Designing a nanobody against head decoration protein

The surface of head decoration protein covered by this nanobody consisted mostly of loops, with a few strand and helix residues alongside them. It mixed acidic and other polar side chains with small nonpolar ones.

Target sequence: MKDYGKAENINFLASSKYVSYTYQISDEDVTANEQGRKIVKAGTPYPANDATAIGIVFTDTDVTQGPQPGAVLVDAWILEARLPVALAAAAKTSLAAKSDIKFKQNV

Starting nanobody: QLQLVESGGGLVQAGGSLRLSCTASGSAFSIGWFRQGPGKEREFVAYIRIKDGSTYYADSVKGRFTISRDNAKNTLYLQMNSLKSEDTAVYYCAARLGRYSPFDVWGKGTRVTVSS

Predicted structure:
Amino acid sequence: MKDYGKAENINFLASSKYVSYTYQISDEDVTANEQGRKIVKAGTPYPANDATAIGIVFTDTDVTQGPQPGAVLVDAWILEARLPVALAAAAKTSLAAKSDIKFKQNV
Amino acid sequence: QLQLVESGGGLVQAGGSLRLSCTASGSAFSIGWFRQGPGKEREFVAYIRIKDGSTYYADSVKGRFTISRDNAKNTLYLQMNSLKSEDTAVYYCAARLGRYSPFDVWGKGTRVTVSS
Repeated sequence: MKDYGKAENINFLASSKYVSYTYQISDEDVTANEQGRKIVKAGTPYPANDATAIGIVFTDTDVTQGPQPGAVLVDAWILEARLPVALAAAAKTSLAAKSDIKFKQNV
Repeated sequence: QLQLVESGGGLVQAGGSLRLSCTASGSAFSIGWFRQGPGKEREFVAYIRIKDGSTYYADSVKGRFTISRDNAKNTLYLQMNSLKSEDTAVYYCAARLGRYSPFDVWGKGTRVTVSS
């Protein structure tokens, strides 16, 4: 049975309908927090916040010990104002071209 | 702590060329250029991803501007060709420090004026 104990981390979904796939989440160039942990937050562009983006990280993924498998949204409606990090313009353009991610401004 | 210093701005005639430079005092995930024209919001121009050298351009500058870097000097260049009056702006070098970061580090800017 699946465990949805992190449902609060998905508050940026505008709809319960989404598609995700598992990708390897890289630890390269990820800044550690105050506790020394490298957390790739749910809601950040994958694989980077730039023109390579193909999806949105679905759940917080701890990569402190190296790359980890993680879910990446490729089809979803996203409440942009609720994302934890501002999307780079190049990332938004890439998502529009390479995924079915759509953004909704009304919260 | 990363610092970015732009240079190369100035006055140039329409149809002319100009090369901007941005010297970085440290490492970044990507470095690029934004610009802000008179009475306009700041807009993305181009960036380069440091690790693999891949480049990305705004549609308004594709084919006219080329971003490149000299790794030995930790310097980013923006070659601007076929300049138009609408390219008049303050050009800012900006950097992303991490894979998921927005552009959080900014230079002070260098002014480019394109005259008819």

All structures and outcomes here came from computation, not from experiment. Residues were numbered sequentially along each chain, without an antibody numbering scheme. Each mutant was made from, and compared with, the best design up to that point, called the parent.

1. The swap S101E, in the binder's CDR3 loop, gave a predicted looser binder than the parent. Neither design could be placed reliably on the target, so no contacts explained the drop, and serine stayed.

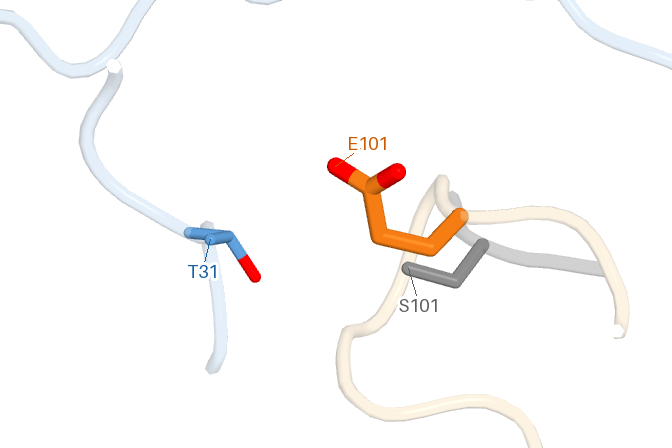
S101E near target T31, with the old side chain gray, the new one orange and the target blue. These views use one predicted model apiece and draw its polar contacts as dashes; the discussion ignores those that don't recur across predictions.

2. Following R99H, in the same loop, the modelled complex showed impaired binding. Histidine is shorter than arginine and usually uncharged, but with both placements uncertain, the cause remained open. Arginine was retained.

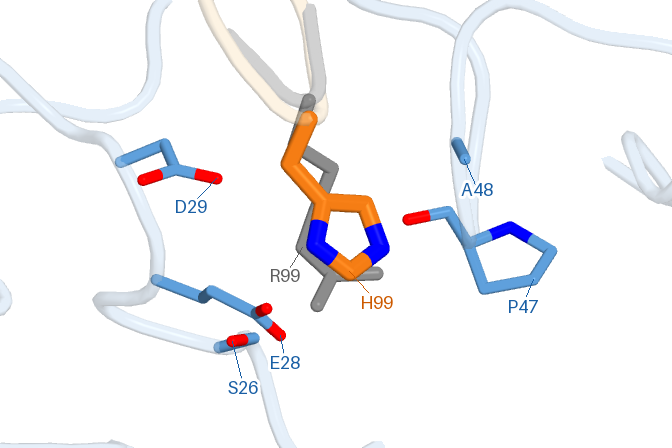
R99H with target S26, E28, D29, P47 and A48.

3. By the model's reckoning, S101D made a far stronger binder, and it became the parent. The nanobody now had a well-defined position. Its D101 lay against target T31 and hydrogen-bonded to it, while its backbone bonded to target N49. Since glutamate had not helped, aspartate's shorter reach probably mattered as well as its charge.

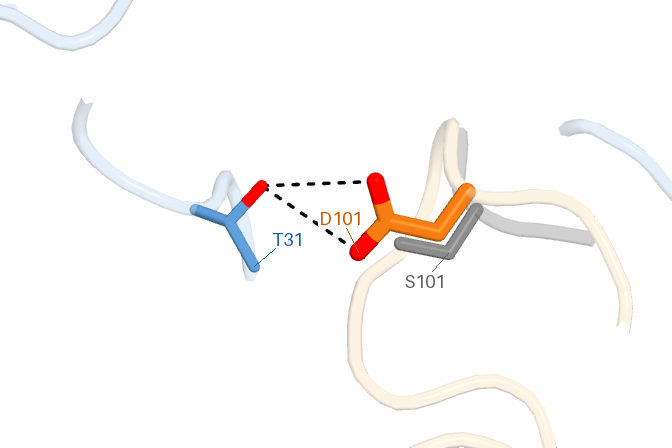
S101D beside target T31.

4. With R96D, at the base of CDR3, recognition was expected to deteriorate sharply. Arginine had rested against target N49, hydrogen-bonded to its backbone and formed a salt bridge with target D50. The mutant had no reliable placement, perhaps because aspartate repelled D50, and was dropped.

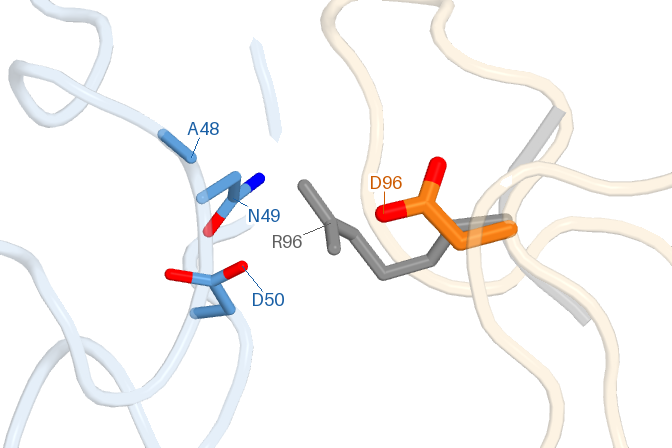
R96D laid onto the parent's pose, with target A48, N49 and D50.

5. For Y47I with Y100L, the predicted interface was far worse than the parent's. Binder Y47, at the edge of CDR2, had touched target D50 and A90 and bonded to the A51 backbone. Binder Y100 had nestled among target V30, V40, P45, P47 and A48, bonding to the P47 backbone. Without both rings and their hydroxyls, the placement became uncertain, and neither swap was kept.

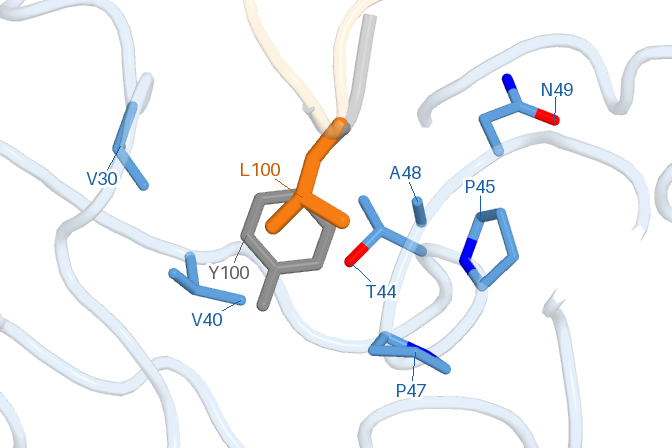
Y100L with target V30, V40, T44, P45, P47, A48 and N49.

6. D101R left the binder much looser than the parent in the prediction. Aspartate's hydrogen bond to target T31 gave way to an ill-defined complex. A long, positive side chain presumably fitted poorly where the short acid had sat, and aspartate stayed.

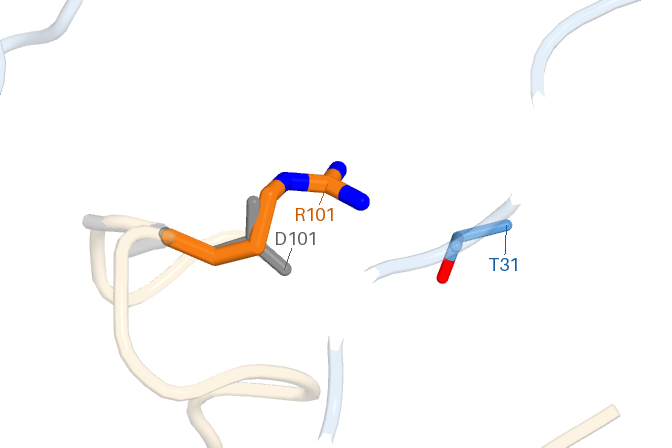
D101R next to target T31.

7. After P102I, further along CDR3, computed binding was about unchanged. Proline had touched target V85 and A86, whereas isoleucine reached only A86. This nonpolar stretch apparently did not require proline's rigid ring, but the parent was not replaced.

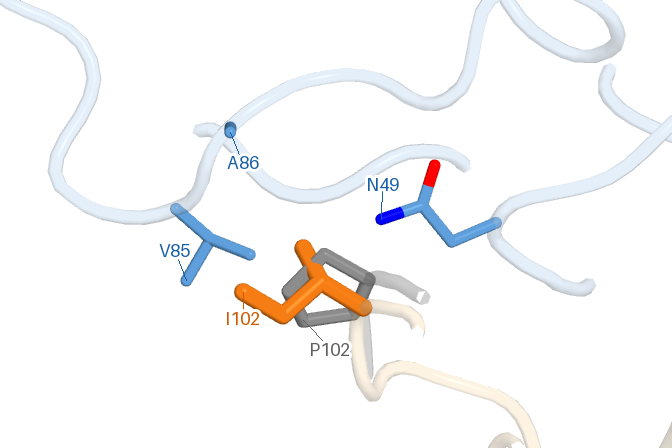
P102I with target N49, V85 and A86.

8. The model rated R96K a stronger binder than the parent, and the swap was carried forward. Lysine kept the hydrogen bond to the backbone of target N49, but lost arginine's packing there and its salt bridge with target D50. That bridge thus seemed dispensable, although the contacts did not explain the gain.

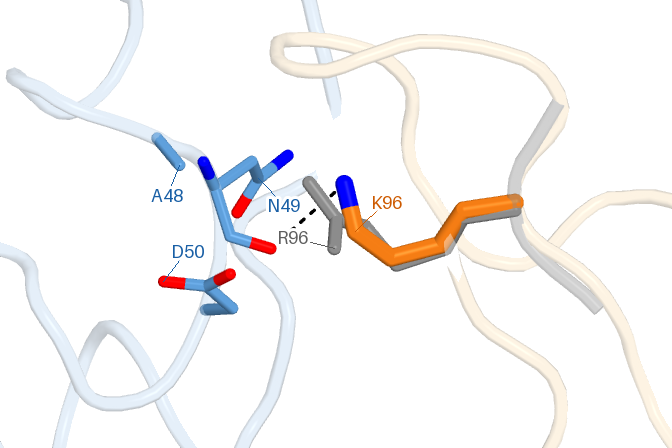
R96K beside target A48, N49 and D50.

9. With G98S and D101L together, recognition was predicted to fall steeply. Binder G98 had only grazed target D29 and T31, while binder D101 had bonded to target T31 and N49. The pair added bulk at a flexible glycine and removed a polar side chain. It left no settled complex and was discarded, with the two effects unseparated.

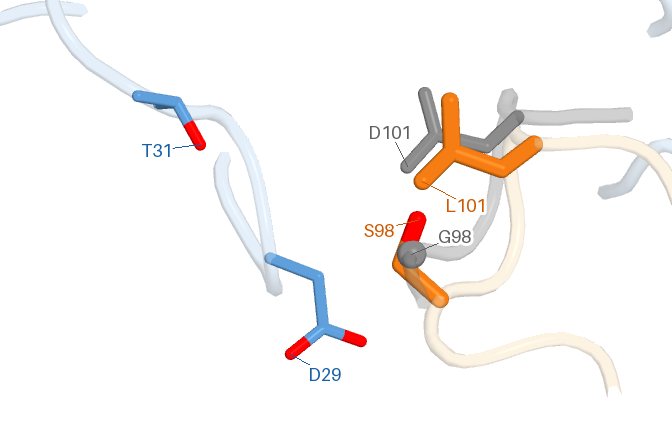
G98S and D101L with target D29 and T31.

10. For F29Y in CDR1 with R49Y in CDR2, the computed interface was far poorer than the parent's. Binder F29 had touched target D29 and A48; tyrosine kept the first contact, lost the second and hydrogen-bonded to target D50. Binder R49 had formed a salt bridge with target D50 and a hydrogen bond with target T52, whereas its replacement made no lasting contact. Either loss could have mattered, and both swaps were dropped.

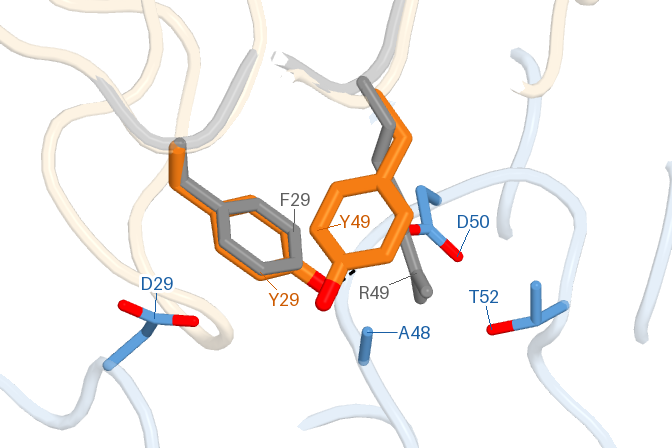
F29Y and R49Y with target D29, A48, D50 and T52.

11. Y100R came out as a much looser binder in the model. The parent's tyrosine had lain against target V30, V40, T44, P45, P47 and A48, with hydrogen bonds to P47 and N49. The mutant found no definite position, plausibly because a flexible, charged side chain matched this largely nonpolar patch poorly. Tyrosine stayed.

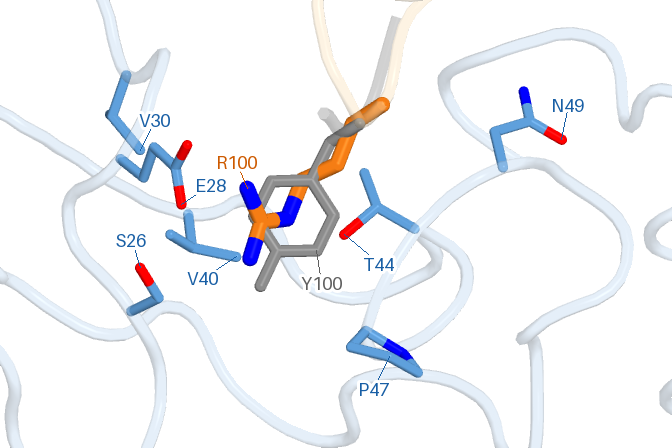
Y100R among target S26, E28, V30, V40, T44, P47 and N49.

12. Following Y100A, predicted binding was severely impaired, and the parent stood. The complex was again poorly defined. Alanine is nonpolar, but its single methyl group probably could not cover the surface that the ring had spanned, including target V30, V40 and P47.

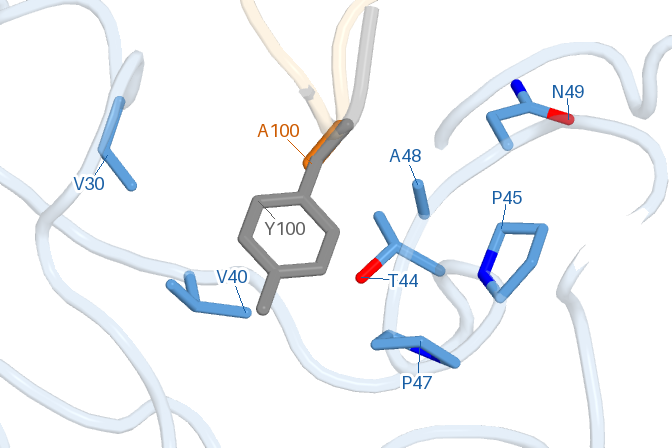
Y100A facing target V30, V40, T44, P45, P47, A48 and N49.

13. By the model's estimate, R99G with D101L made a far weaker binder. Binder R99 had formed salt bridges with target E28 and D29, touched D29, P47 and A48, and made hydrogen bonds to the backbones of E28, D29 and N49. Its charge seemed well matched to that acidic loop. The discarded mutant had no dependable placement, but it also lacked the aspartate that bonded to target T31, so arginine's share was unknown.

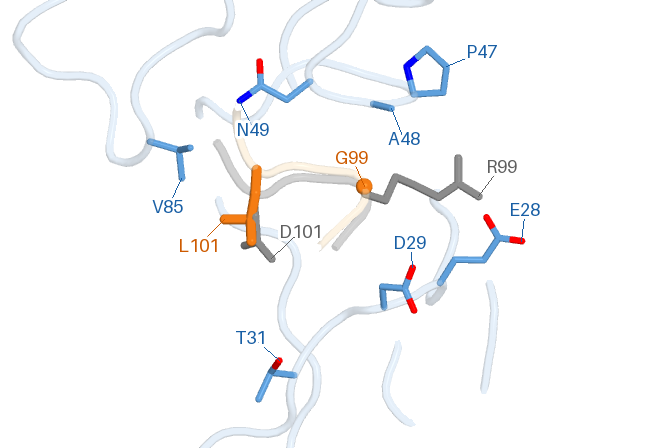
R99G and D101L with target E28, D29, T31, P47, A48, N49 and V85.

14. Once K51V and F103K were made, recognition was expected to worsen greatly. Binder K51, in CDR2, had formed a salt bridge with target D29, and binder F103 had just brushed target A88. Removing a charge pair or replacing an aromatic ring might each have unsettled the complex, which could no longer be placed with confidence. Neither swap went forward.

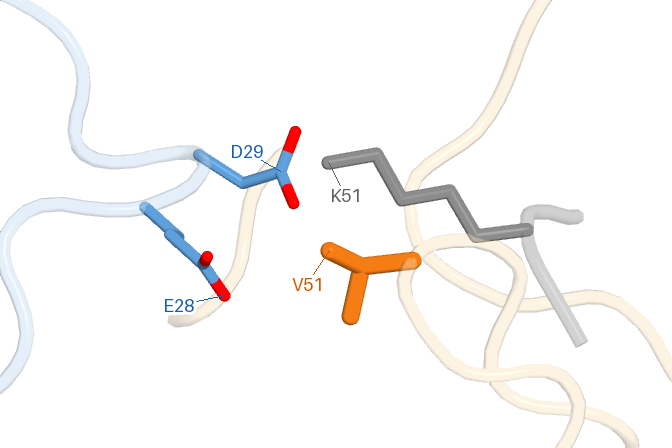
K51V near target E28 and D29.

15. For D101L alone, the predicted interface was far worse, and the parent remained. Leucine resembles aspartate in shape, but its side chain cannot hydrogen-bond to target T31, which may explain why no clear placement emerged. This swap was therefore enough to cause a large loss, leaving the effects of G98S and R99G unresolved.

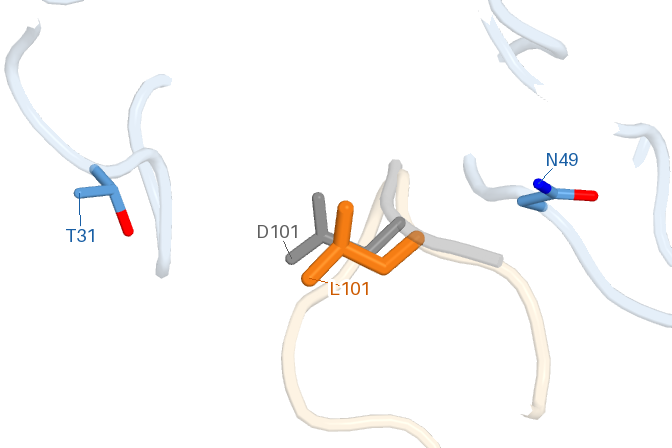
D101L with target T31 and N49.

16. K96Q with P102F gave a predicted much tighter binder, which became the parent. Glutamine kept lysine's hydrogen bond to the backbone of target N49 without carrying a charge. Where proline had touched target V85 and A86, phenylalanine spread across A86, L87 and A88. Elsewhere, binder K51 gained a salt bridge with target E28, binder R99 lost its packing against target P47, and binder Y100 lost its contact with target A48 and its backbone bond to N49. Broader nonpolar contact was a plausible source of the gain, but neither swap was tested alone.

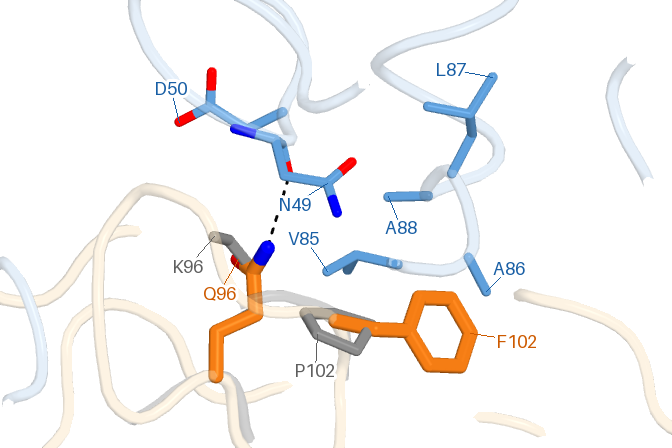
K96Q and P102F with target N49, D50 and V85 through A88.

17. After Y100W, the modelled complex showed greatly impaired binding. Tyrosine had fitted against target V30, V40, T44, P45 and P47, whereas the mutant could not be positioned reliably. Tryptophan's larger double ring may have been too bulky for this patch, and it was set aside.

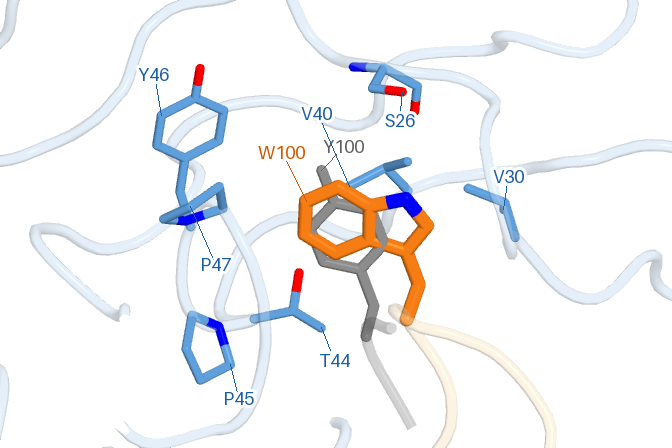
Y100W laid onto the parent's pose, with target S26, V30, V40 and T44 through P47.

18. The model reckoned Y100L, now on its own, a far weaker binder than the parent. Of tyrosine's packing partners, leucine reached only target V40, although its backbone bonded to target N49. Binder R99 also lost its salt bridge with target E28 and gained a bond to the backbone of target S26. Nonpolar character alone seemed no substitute for the ring's shape, and tyrosine was kept.

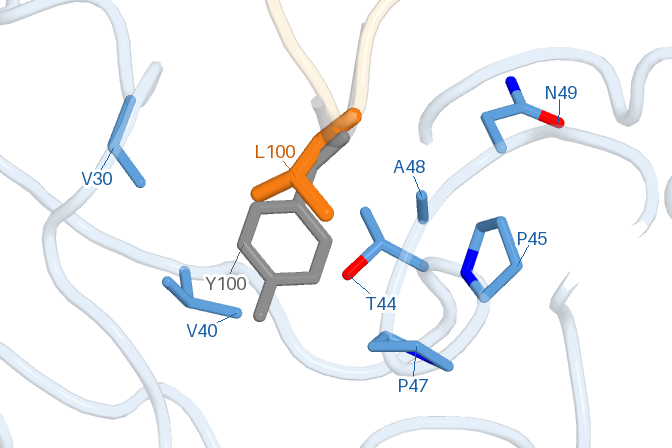
Y100L among target V30, V40, T44, P45, P47, A48 and N49.

19. With F29R, recognition of the target was predicted to deteriorate. Arginine still touched target D29 and formed salt bridges with target D29 and D50, but lost phenylalanine's contact with target A48. Meanwhile, target D29 gained a bridge with binder R49 and lost one with binder K51. The new charge pairs apparently did not repay these losses, perhaps because pairing charges means stripping water from them. Phenylalanine stayed.

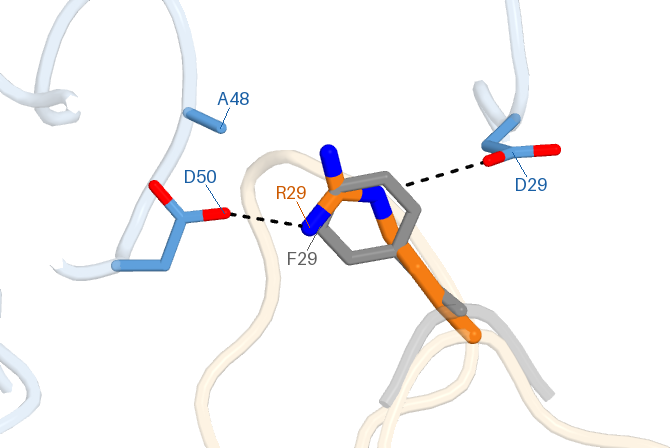
Binder F29R with target D29, A48 and D50.

The best design overall was mutant 16, which carried R96Q, S101D and P102F relative to the start. It was predicted to bind far better than the starting nanobody, and its interface was modelled with confidence.

Final nanobody: QLQLVESGGGLVQAGGSLRLSCTASGSAFSIGWFRQGPGKEREFVAYIRIKDGSTYYADSVKGRFTISRDNAKNTLYLQMNSLKSEDTAVYYCAAQLGRYDFFDVWGKGTRVTVSS

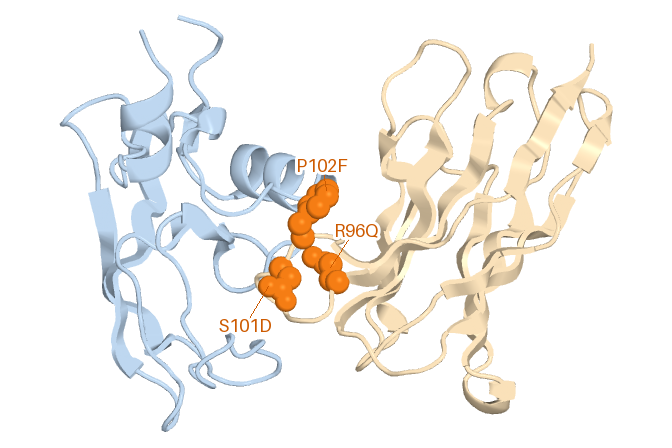
The whole final complex, with the target pale blue, the binder pale orange and side chains that differ from the start as orange spheres.

Taken together, the predictions favored an interface centred on the binder's CDR3. They called for tyrosine at 100, against target V30, V40, T44, P45 and P47, and a short, hydrogen-bonding aspartate at 101, beside target T31. They also favored, as a pair, glutamine at 96 bonding to the backbone of target N49 and phenylalanine at 102 covering target A86 through A88. Around this core, binder R99 and K51 supplied positive charge to the target's acidic E28 and D29. The binder's aromatic F29, F44, Y47 and Y56 added packing, although F44 and Y56 were never varied and Y47 and K51 were changed only alongside other swaps.

The predictions disfavored smaller, bulkier or positively charged replacements for binder Y100, as well as serine, glutamate, arginine or leucine at 101, aspartate at 96, histidine at 99 and arginine at 29. On this surface, they appeared to favor close fit and well-placed hydrogen bonds over simply adding salt bridges.